# Side-chain replacements in a minibinder against 2-C-methyl-D-erythritol 2,4-cyclodiphosphate synthase

The target is 2-C-methyl-D-erythritol 2,4-cyclodiphosphate synthase from *Caldimicrobium*.

Target sequence: MEKRLSFALSFDIHPLVEGRRFILGGVEIPFALGLLGHSDGDVLLHALTDAILSAGGFPDIGSLFPDQDPQYKNKESSFFVEKALELIHEKGLRVYQADLTVILDKPKIAPYYGEIKQKIAQILRISEESISLKARTTEGLIFQSERPGVIALALVVLEKF

Starting binder sequence: MKTKSEKFYEEIEKELKEAAKKSDISIEELNEEASEIFMKLVEKYGYKVDKFVVKTKTKNKKLYLIVLLIFLEALIKVLEKRQ

Modelled complex:
């Protein structure tokens, strides 16, 4: 029996600002700036959540977990990933693979790849071998006229179980 | 000689770049056209894909194309693994 796959790509951009922690993939990385956004601002987990929801045919993270609802103000973004997993599991879908790309100029995240992959595998309850994580720079070309930021791309592959 | 996946990549990349060159095309229109291109070529090359979705808030066509090309590389690796 051949299995047909469901793919979703989601990507988003969060600005870097003073006074916020730099949390990426559930891992805090030392840096002078942090990510501005919903909850803890974790752009990678937000993109991951939206990709899971989209591939499962659900509304996006903002529709399900509104910014203005105070219960999410300081929420760890792993909470949203876990809720997205509950929704797709009810439809008989599970995450088969996640391919993650982060685009930023600073800080360097390569020293944290292992910790980030391990954390995301733990949250998704899949093998680290099913997770790919890459970082790329903008070479200054994308954020030239704007505040610096971080782009996260999440490709999610779901399979029926 | 080019493999099946190399031919698929080249054809998709060509069609995506041609679609993105349209001076009046909106991101929404480009996303619709890209989805049609992906599903058409997935079928042509015999890949088994039920659904292809791109979700983004960007209005930057250059960024959108870069992201799609990165996605294409990842997509092909998944398809080759499952082939």
């Amino acid at each position: 029996m051949e299995k047909r796959l469901s793919f979703a790509l989601s990507f988003d951009i969060h600005p870097l600002v003073e006074g916020r922690r730099f949390i990426l993939g559930g891992v805090e990385i030392p840096f002078a700036l942090g990510l501005l956004g919903h909850s803890d601002g974790d752009v990678l987990l937000h993109a991951l959540t939206d990709a899971i929801l989209s591939a499962g045919g659900f509304p996006d993270i903002g529709s399900l977990f509104p910014d203005q609802d105070p219960q999410y103000k300081n929420k760890e973004s792993s909470f949203f990933v876990e809720k997205a997993l509950e929704l797709i599991h009810e439809k008989g879908l599970r995450v088969y693979q996640a391919d993650l790309t982060v685009i930023l100029d600073k800080p360097k995240i390569a020293p944290y790849y292992g910790e980030i992959k391990q954390k995301i595998a733990q949250i998704l309850r899949i093998s680290e071998e099913s997770i790919s994580l890459k970082a790329r720079t903008t070479e200054g070309l994308i954020f030239q006229s704007e505040r610096p930021g971080v782009i996260a791309l999440a490709l999610v592959v779901l399979e029926k179980f | 000689m080019k493999t099946k996946s190399e031919k698929f990549y080249e054809e998709i990349e060509k069609e995506l770049k041609e679609a993105a060159k349209k001076s009046d095309i909106s991101i929404e229109e480009l996303n619709e056209e890209a989805s049609e291109i992906f599903m058409k070529l997935v079928e042509k090359y015999g890949y088994k894909v039920d659904k292809f979705v791109v979700k983004t808030k960007t209005k930057n066509k250059k960024l959108y194309l870069i992201v799609l090309l990165i996605f294409l590389e990842a997509l092909i690796k998944v398809l080759e693994k499952r082939q």

All structures and changes in binding described here are computational predictions, not measurements.

## 1. Val49Lys

Binder Val49, in a loop, rests against target Phe7 and makes a backbone hydrogen bond to target Arg4. Replacing it with lysine leaves predicted binding about the same, and the starting design remains the baseline. The lysine only grazes target Leu5. A new salt bridge between binder Lys57 and target Asp12 may offset the lost contacts.

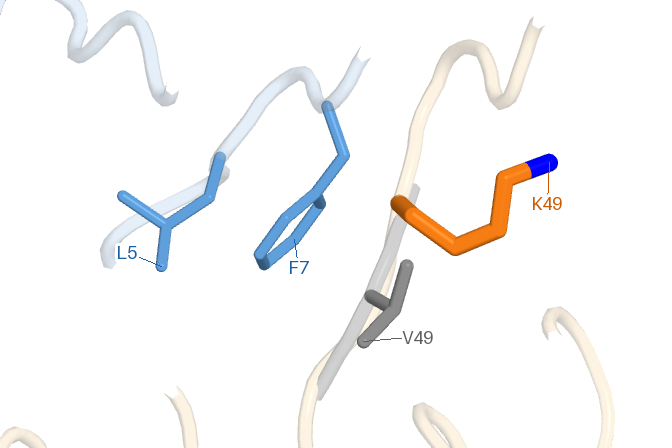
Val49Lys near target Leu5 and Phe7, with the old side chain in gray, the new one in orange and target residues in blue. The close-ups each come from a single predicted structure, whose polar contacts are dashed; a bond that most other predictions lack is treated as absent in the text.

## 2. Lys48Pro

Lys48, in the same binder loop, forms a salt bridge with target Glu2. Proline here is predicted to bind better and enters the baseline. The salt bridge gives way to a backbone hydrogen bond with target Leu5, suggesting that main-chain pairing matters more here than an exposed charge pair.

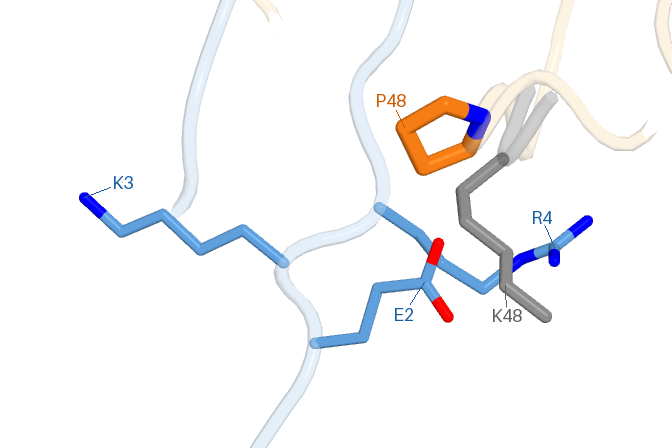
Lys48Pro beside target Glu2, Lys3 and Arg4.

## 3. Ile37Arg + Lys51Arg

Ile37, in the binder's second helix, has no stable contact with the target. Lys51, in the binder's strand, touches target Ser6 and pairs through its backbone with target Phe7. Together the replacements make no appreciable difference to the prediction and are dropped. Arg37 also stays out of the interface. Arg51 reaches target Ala55 and Gly57 but approaches target Lys91, whose like charge may cancel the benefit.

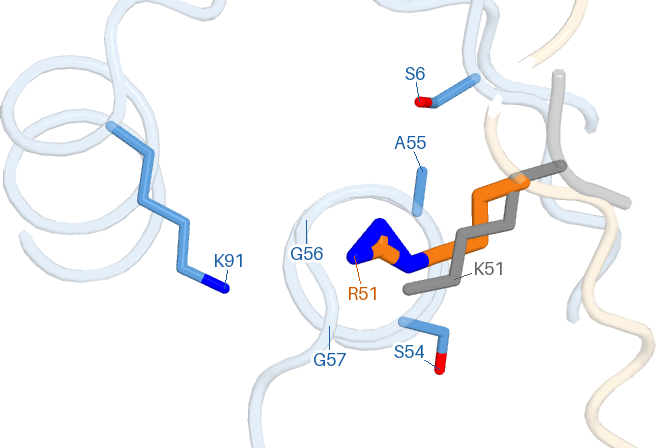
Lys51Arg with target Ser6, Ser54, Ala55, Gly56, Gly57 and Lys91.

## 4. Lys55Thr + Val67Leu

Binder Lys55, in the strand, makes backbone hydrogen bonds to target Leu9 and Ser10 and touches target Asp60. Val67, in the binder's third helix, lies against target Phe11 and Leu153. The pair is computed to be favorable, and both are kept. Thr55 pairs with the backbones of target Leu9 and Phe11, while Leu67 extends to target Ile151. Threonine suits β-strands and leucine suits helices, so either could contribute.

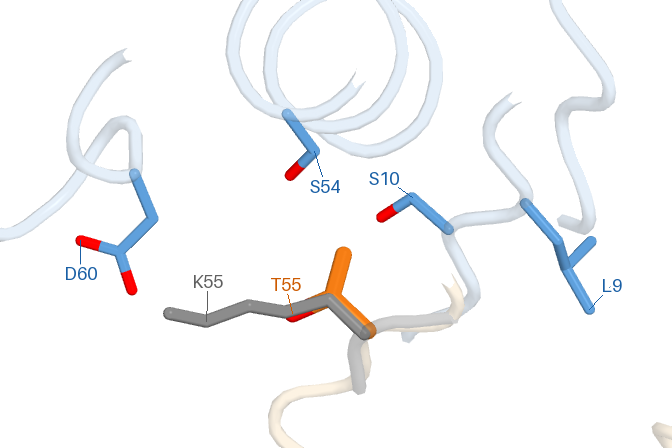
Lys55Thr among target Leu9, Ser10, Ser54 and Asp60.

## 5. Lys51Arg

Arginine now replaces binder Lys51 alone, where the lysine still contacts target Ser6 and Phe7. The variant comes out level in the prediction, so lysine stays. Arg51 adds a hydrogen bond to the backbone of target Ala55, but repulsion from target Lys91 may again counter it.

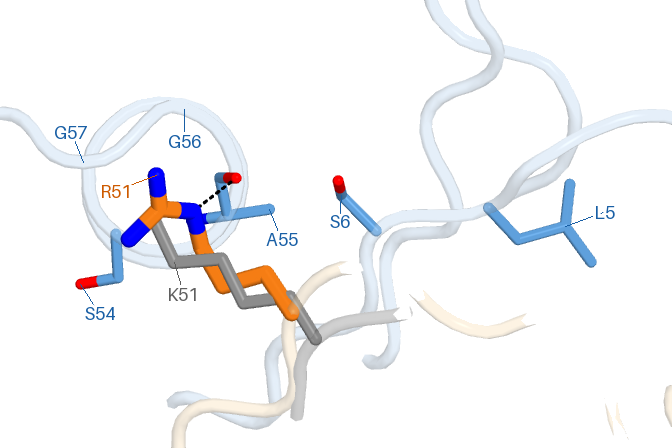
Lys51Arg with target Leu5, Ser6 and Ser54 through Gly57.

## 6. Phe71Glu

Phe71, in the binder's third helix, sits on target Leu9 and Leu155. Glutamate is expected to help, and this design becomes the baseline. Glu71 touches target Leu9 and Leu153, while binder Phe38 and Phe52 gain contact with target Leu9, and binder Leu75 with target Leu155. Removing the ring may let these neighbors settle closer. The contacts do not explain why a charge would suit such a nonpolar patch.

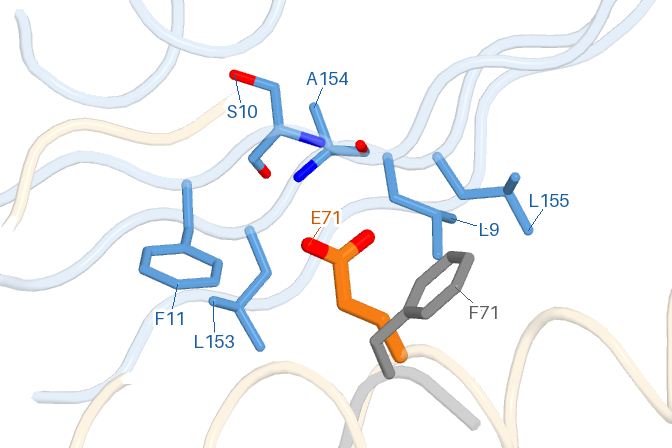
Phe71Glu facing target Leu9 through Phe11 and Leu153 through Leu155.

## 7. Lys51Tyr + Glu73Gly

Binder Lys51 touches target Ser6 and pairs with the backbones of target Leu5 and Phe7, whereas Glu73, in the third helix, just brushes target Arg136. This design comes out behind in the prediction and is set aside. Tyr51 reaches target Ser54, Ala55 and Gly57 but loses the bond to Leu5, and Gly73 makes no lasting contact. The lost pairing could be responsible, as could glycine's tendency to loosen helices.

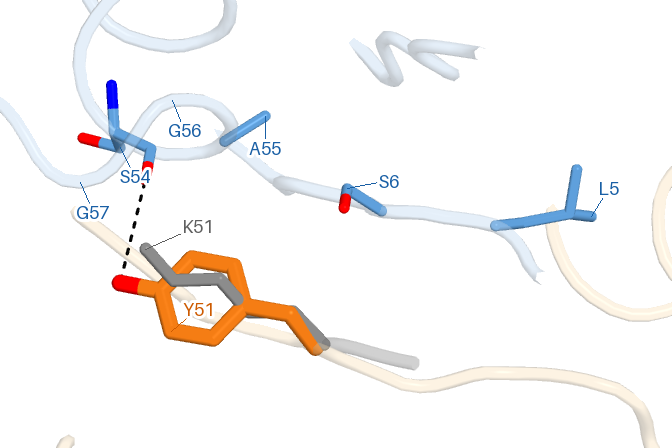
Lys51Tyr with target Leu5, Ser6 and Ser54 through Gly57.

## 8. Thr58Leu + Leu75Ala

Thr58, in the loop after the binder's strand, touches target Phe11, and binder Leu75, in the third helix, meets target Phe7 and Leu155. The combination is predicted to bind better and is carried forward. Leu58 spreads across target Phe11, Ile13 and Ile151, while Ala75 keeps both of its predecessor's partners. Fuller coverage of the hydrophobic patch is a plausible cause, although the smaller residue at 75 may also ease packing.

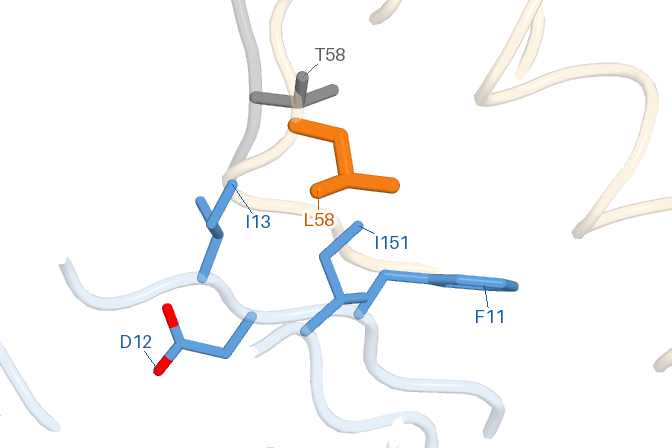
Thr58Leu near target Phe11, Asp12, Ile13 and Ile151.

## 9. Phe52Met

Phe52, in the binder's strand, lies against target Phe7 and Leu9. Methionine is computed to be strongly unfavorable, and phenylalanine is retained. The binder shifts on the target, leaving Met52 without a consistent partner. The rigid aromatic ring probably seats the strand in a way that a flexible side chain cannot, even a hydrophobic one.

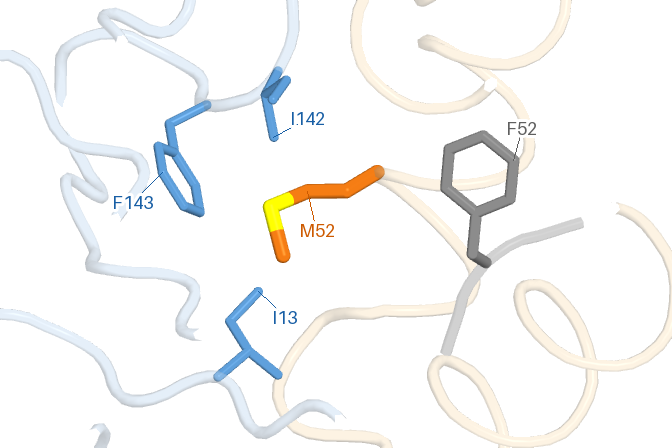
Phe52Met, with the old binder laid onto the new pose and target Ile13, Ile142 and Phe143 drawn.

## 10. Phe52Val + Thr55Tyr

Both replacements fall in the binder's strand, where Phe52 contacts target Phe7 and Leu9, and Thr55 touches target Ser10 and pairs with target Leu9 and Phe11. The prediction puts this design far behind, and the baseline stands. No reliable binding arrangement emerges. Given design 9, losing the ring at 52 may be enough, though a bulky tyrosine at 55 could add to the damage.

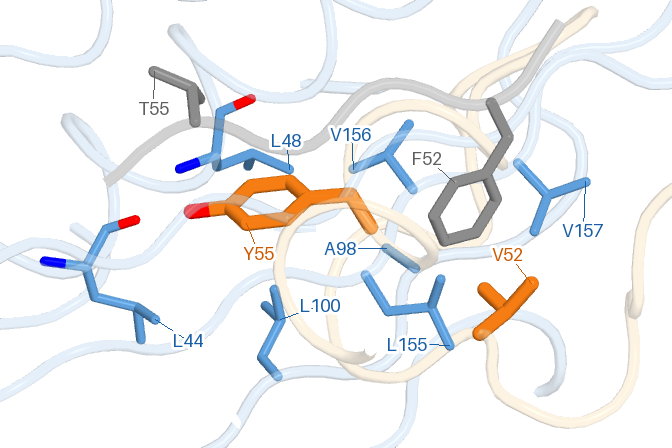
Phe52Val + Thr55Tyr laid onto the earlier design's pose, with target Leu44, Leu48, Ala98, Leu100 and Leu155 through Val157.

## 11. Lys51Arg

Binder Lys51, touching target Ser6 and paired with target Phe7, is again replaced alone, now in the baseline from design 8. This time arginine is expected to hurt severely and is not adopted. The binder cannot be placed on the target with confidence. The contacts do not explain the contrast with design 5, and the effect appears to depend on the surrounding sequence.

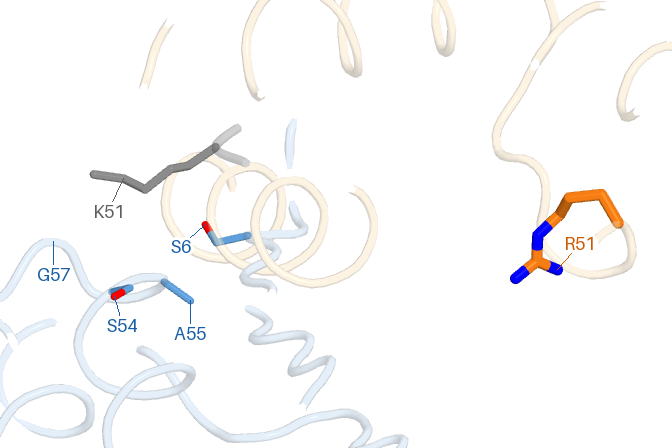
Lys51Arg laid onto the earlier design's pose, near target Ser6, Ser54, Ala55 and Gly57.

## 12. Pro48Glu

Binder Pro48 touches target Glu2 and bonds to the backbone of target Leu5. With glutamate, predicted binding is essentially unchanged, so proline remains. Glu48 preserves the backbone bond despite the like charge of target Glu2 nearby, which suggests that the pairing does not require proline's rigidity.

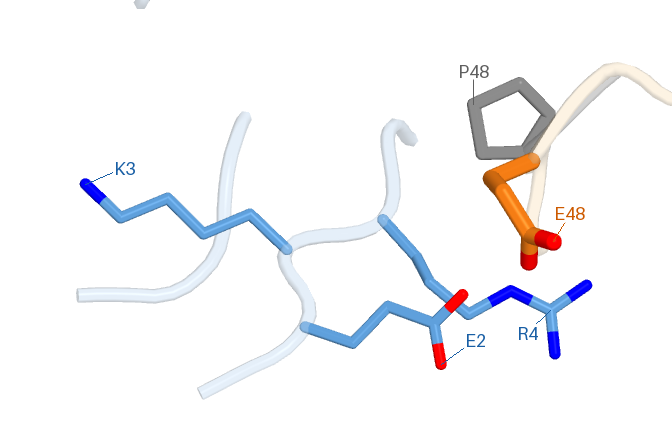
Pro48Glu beside target Glu2, Lys3 and Arg4.

## 13. Lys51Arg + Val53Ala + Ala74Lys

In the binder's strand, Lys51 contacts target Ser6 and Phe7, and Val53 touches target Ser54 while pairing with target Phe7 and Leu9. Ala74, in the third helix, is only marginally in contact with target Leu155. The design comes out ahead in the prediction, and all three replacements join the baseline.

Lys74 forms a salt bridge with target Asp99 and a hydrogen bond to target Thr101, giving these polar residues a complementary partner. Arg51 reaches target Ala55 and Gly57 and bonds to the backbone of target Ser54, while Ala53 retains valine's contacts. Since arginine alone fares so poorly in design 11, at least one companion replacement seems necessary. Ala53 may make room or Lys74 may add an anchor, but neither is tested separately.

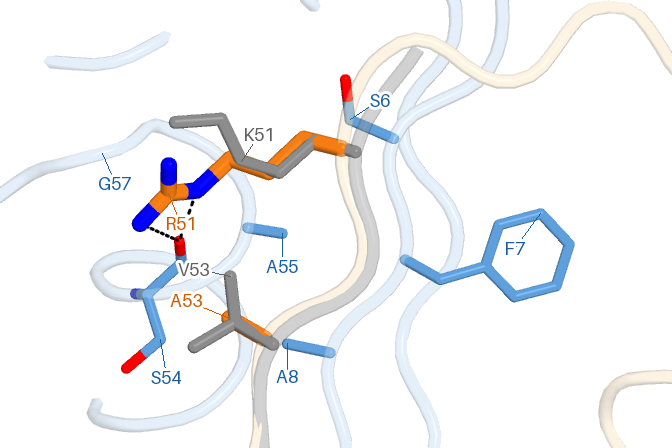
Lys51Arg + Val53Ala with target Ser6, Phe7, Ala8, Ser54, Ala55 and Gly57.

## 14. Arg82Phe

Arg82, at the end of the binder's third helix, rests on target Leu5 and Tyr96 and hydrogen-bonds to the latter. Phenylalanine is computed to be neutral and is not kept. The ring retains both neighbors and adds target Lys3, apparently making up for the lost hydrogen bond.

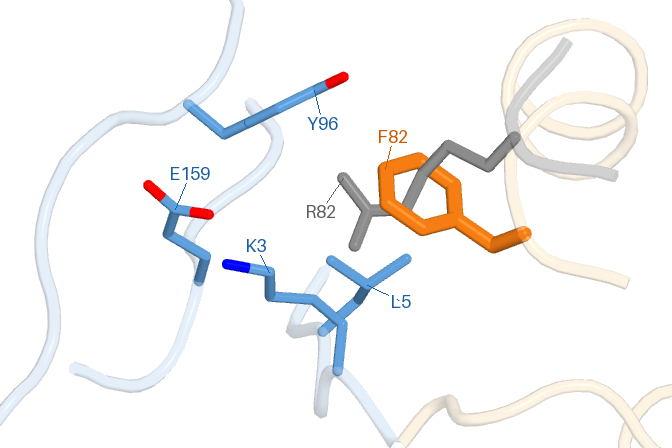
Arg82Phe among target Lys3, Leu5, Tyr96 and Glu159.

## 15. Leu68His

Leu68, in the same binder helix, contacts target Phe11. The histidine variant is predicted to bind far worse, so leucine stays. No dependable complex is obtained. A polar ring probably fits poorly against this hydrophobic surface, and it might also disturb the binder's own packing.

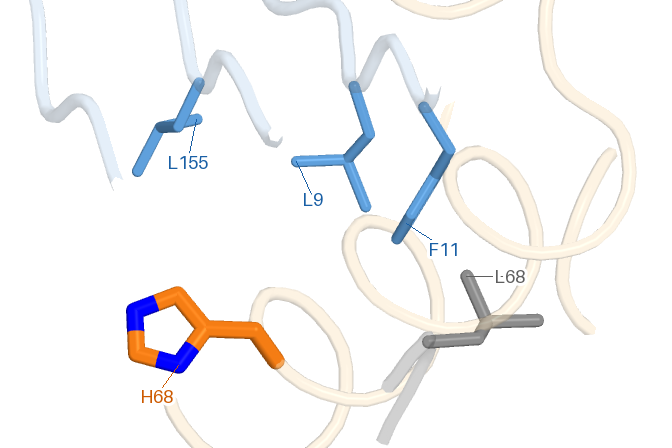
Leu68His laid onto the earlier design's pose, near target Leu9, Phe11 and Leu155.

## 16. Pro48Ala + Thr55Lys

Binder Pro48 touches target Glu2 and Arg4 and pairs with target Leu5, while binder Thr55 pairs with target Leu9 and Phe11. The replacements leave the prediction about where it was, and the baseline is unchanged. Ala48 and Lys55 preserve all these contacts, consistent with both positions acting mainly through their backbones.

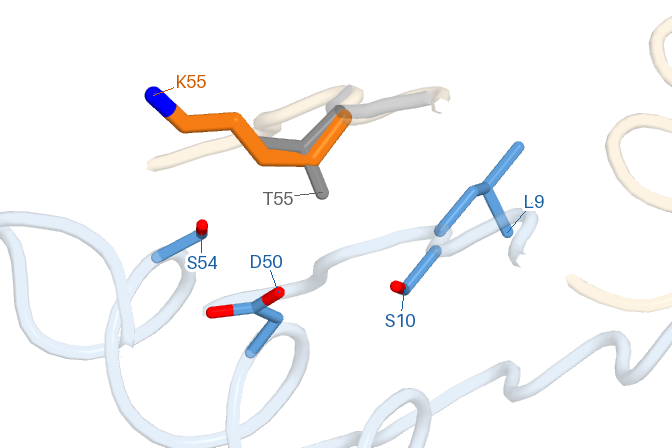
Thr55Lys among target Leu9, Ser10, Asp50 and Ser54.

## 17. What the target favors

The best design overall is design 13, which is predicted to bind far better than the starting binder. It carries Lys48Pro + Lys51Arg + Val53Ala + Lys55Thr + Thr58Leu + Val67Leu + Phe71Glu + Ala74Lys + Leu75Ala.

Final binder sequence: MKTKSEKFYEEIEKELKEAAKKSDISIEELNEEASEIFMKLVEKYGYPVDRFAVTTKLKNKKLYLILLLIELEKAIKVLEKRQ

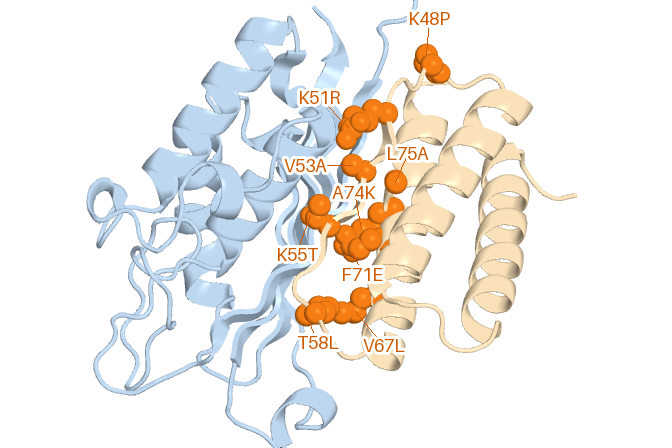
The final complex, with the target in pale blue, the binder in pale orange and side chains that differ from the start as orange spheres.

The predictions favor a binder that pairs its backbone with the target strand from Leu5 to Phe11, using positions 48, 50, 51, 53, 55 and 57. Side chains can vary at some of these: proline, glutamate or alanine at 48, and threonine or lysine at 55. Arginine at 51 is part of a predicted gain only alongside Ala53 and Lys74.

The adjoining hydrophobic face calls for nonpolar cover: binder Phe52 against target Phe7 and Leu9, and leucines at 58, 67 and 68 around target Phe11. Larger is not always better, since the favored design has alanine at 75 and, unexpectedly, glutamate instead of phenylalanine at 71. Toward the polar margin, binder Lys74 complements target Asp99 and Thr101, and position 82 accepts arginine or phenylalanine.

The predictions argue most strongly against giving up the aromatic ring at binder position 52, placing histidine at 68, or assuming that arginine at 51 is harmless in every background. They also disfavor tyrosine at 51 combined with glycine at 73.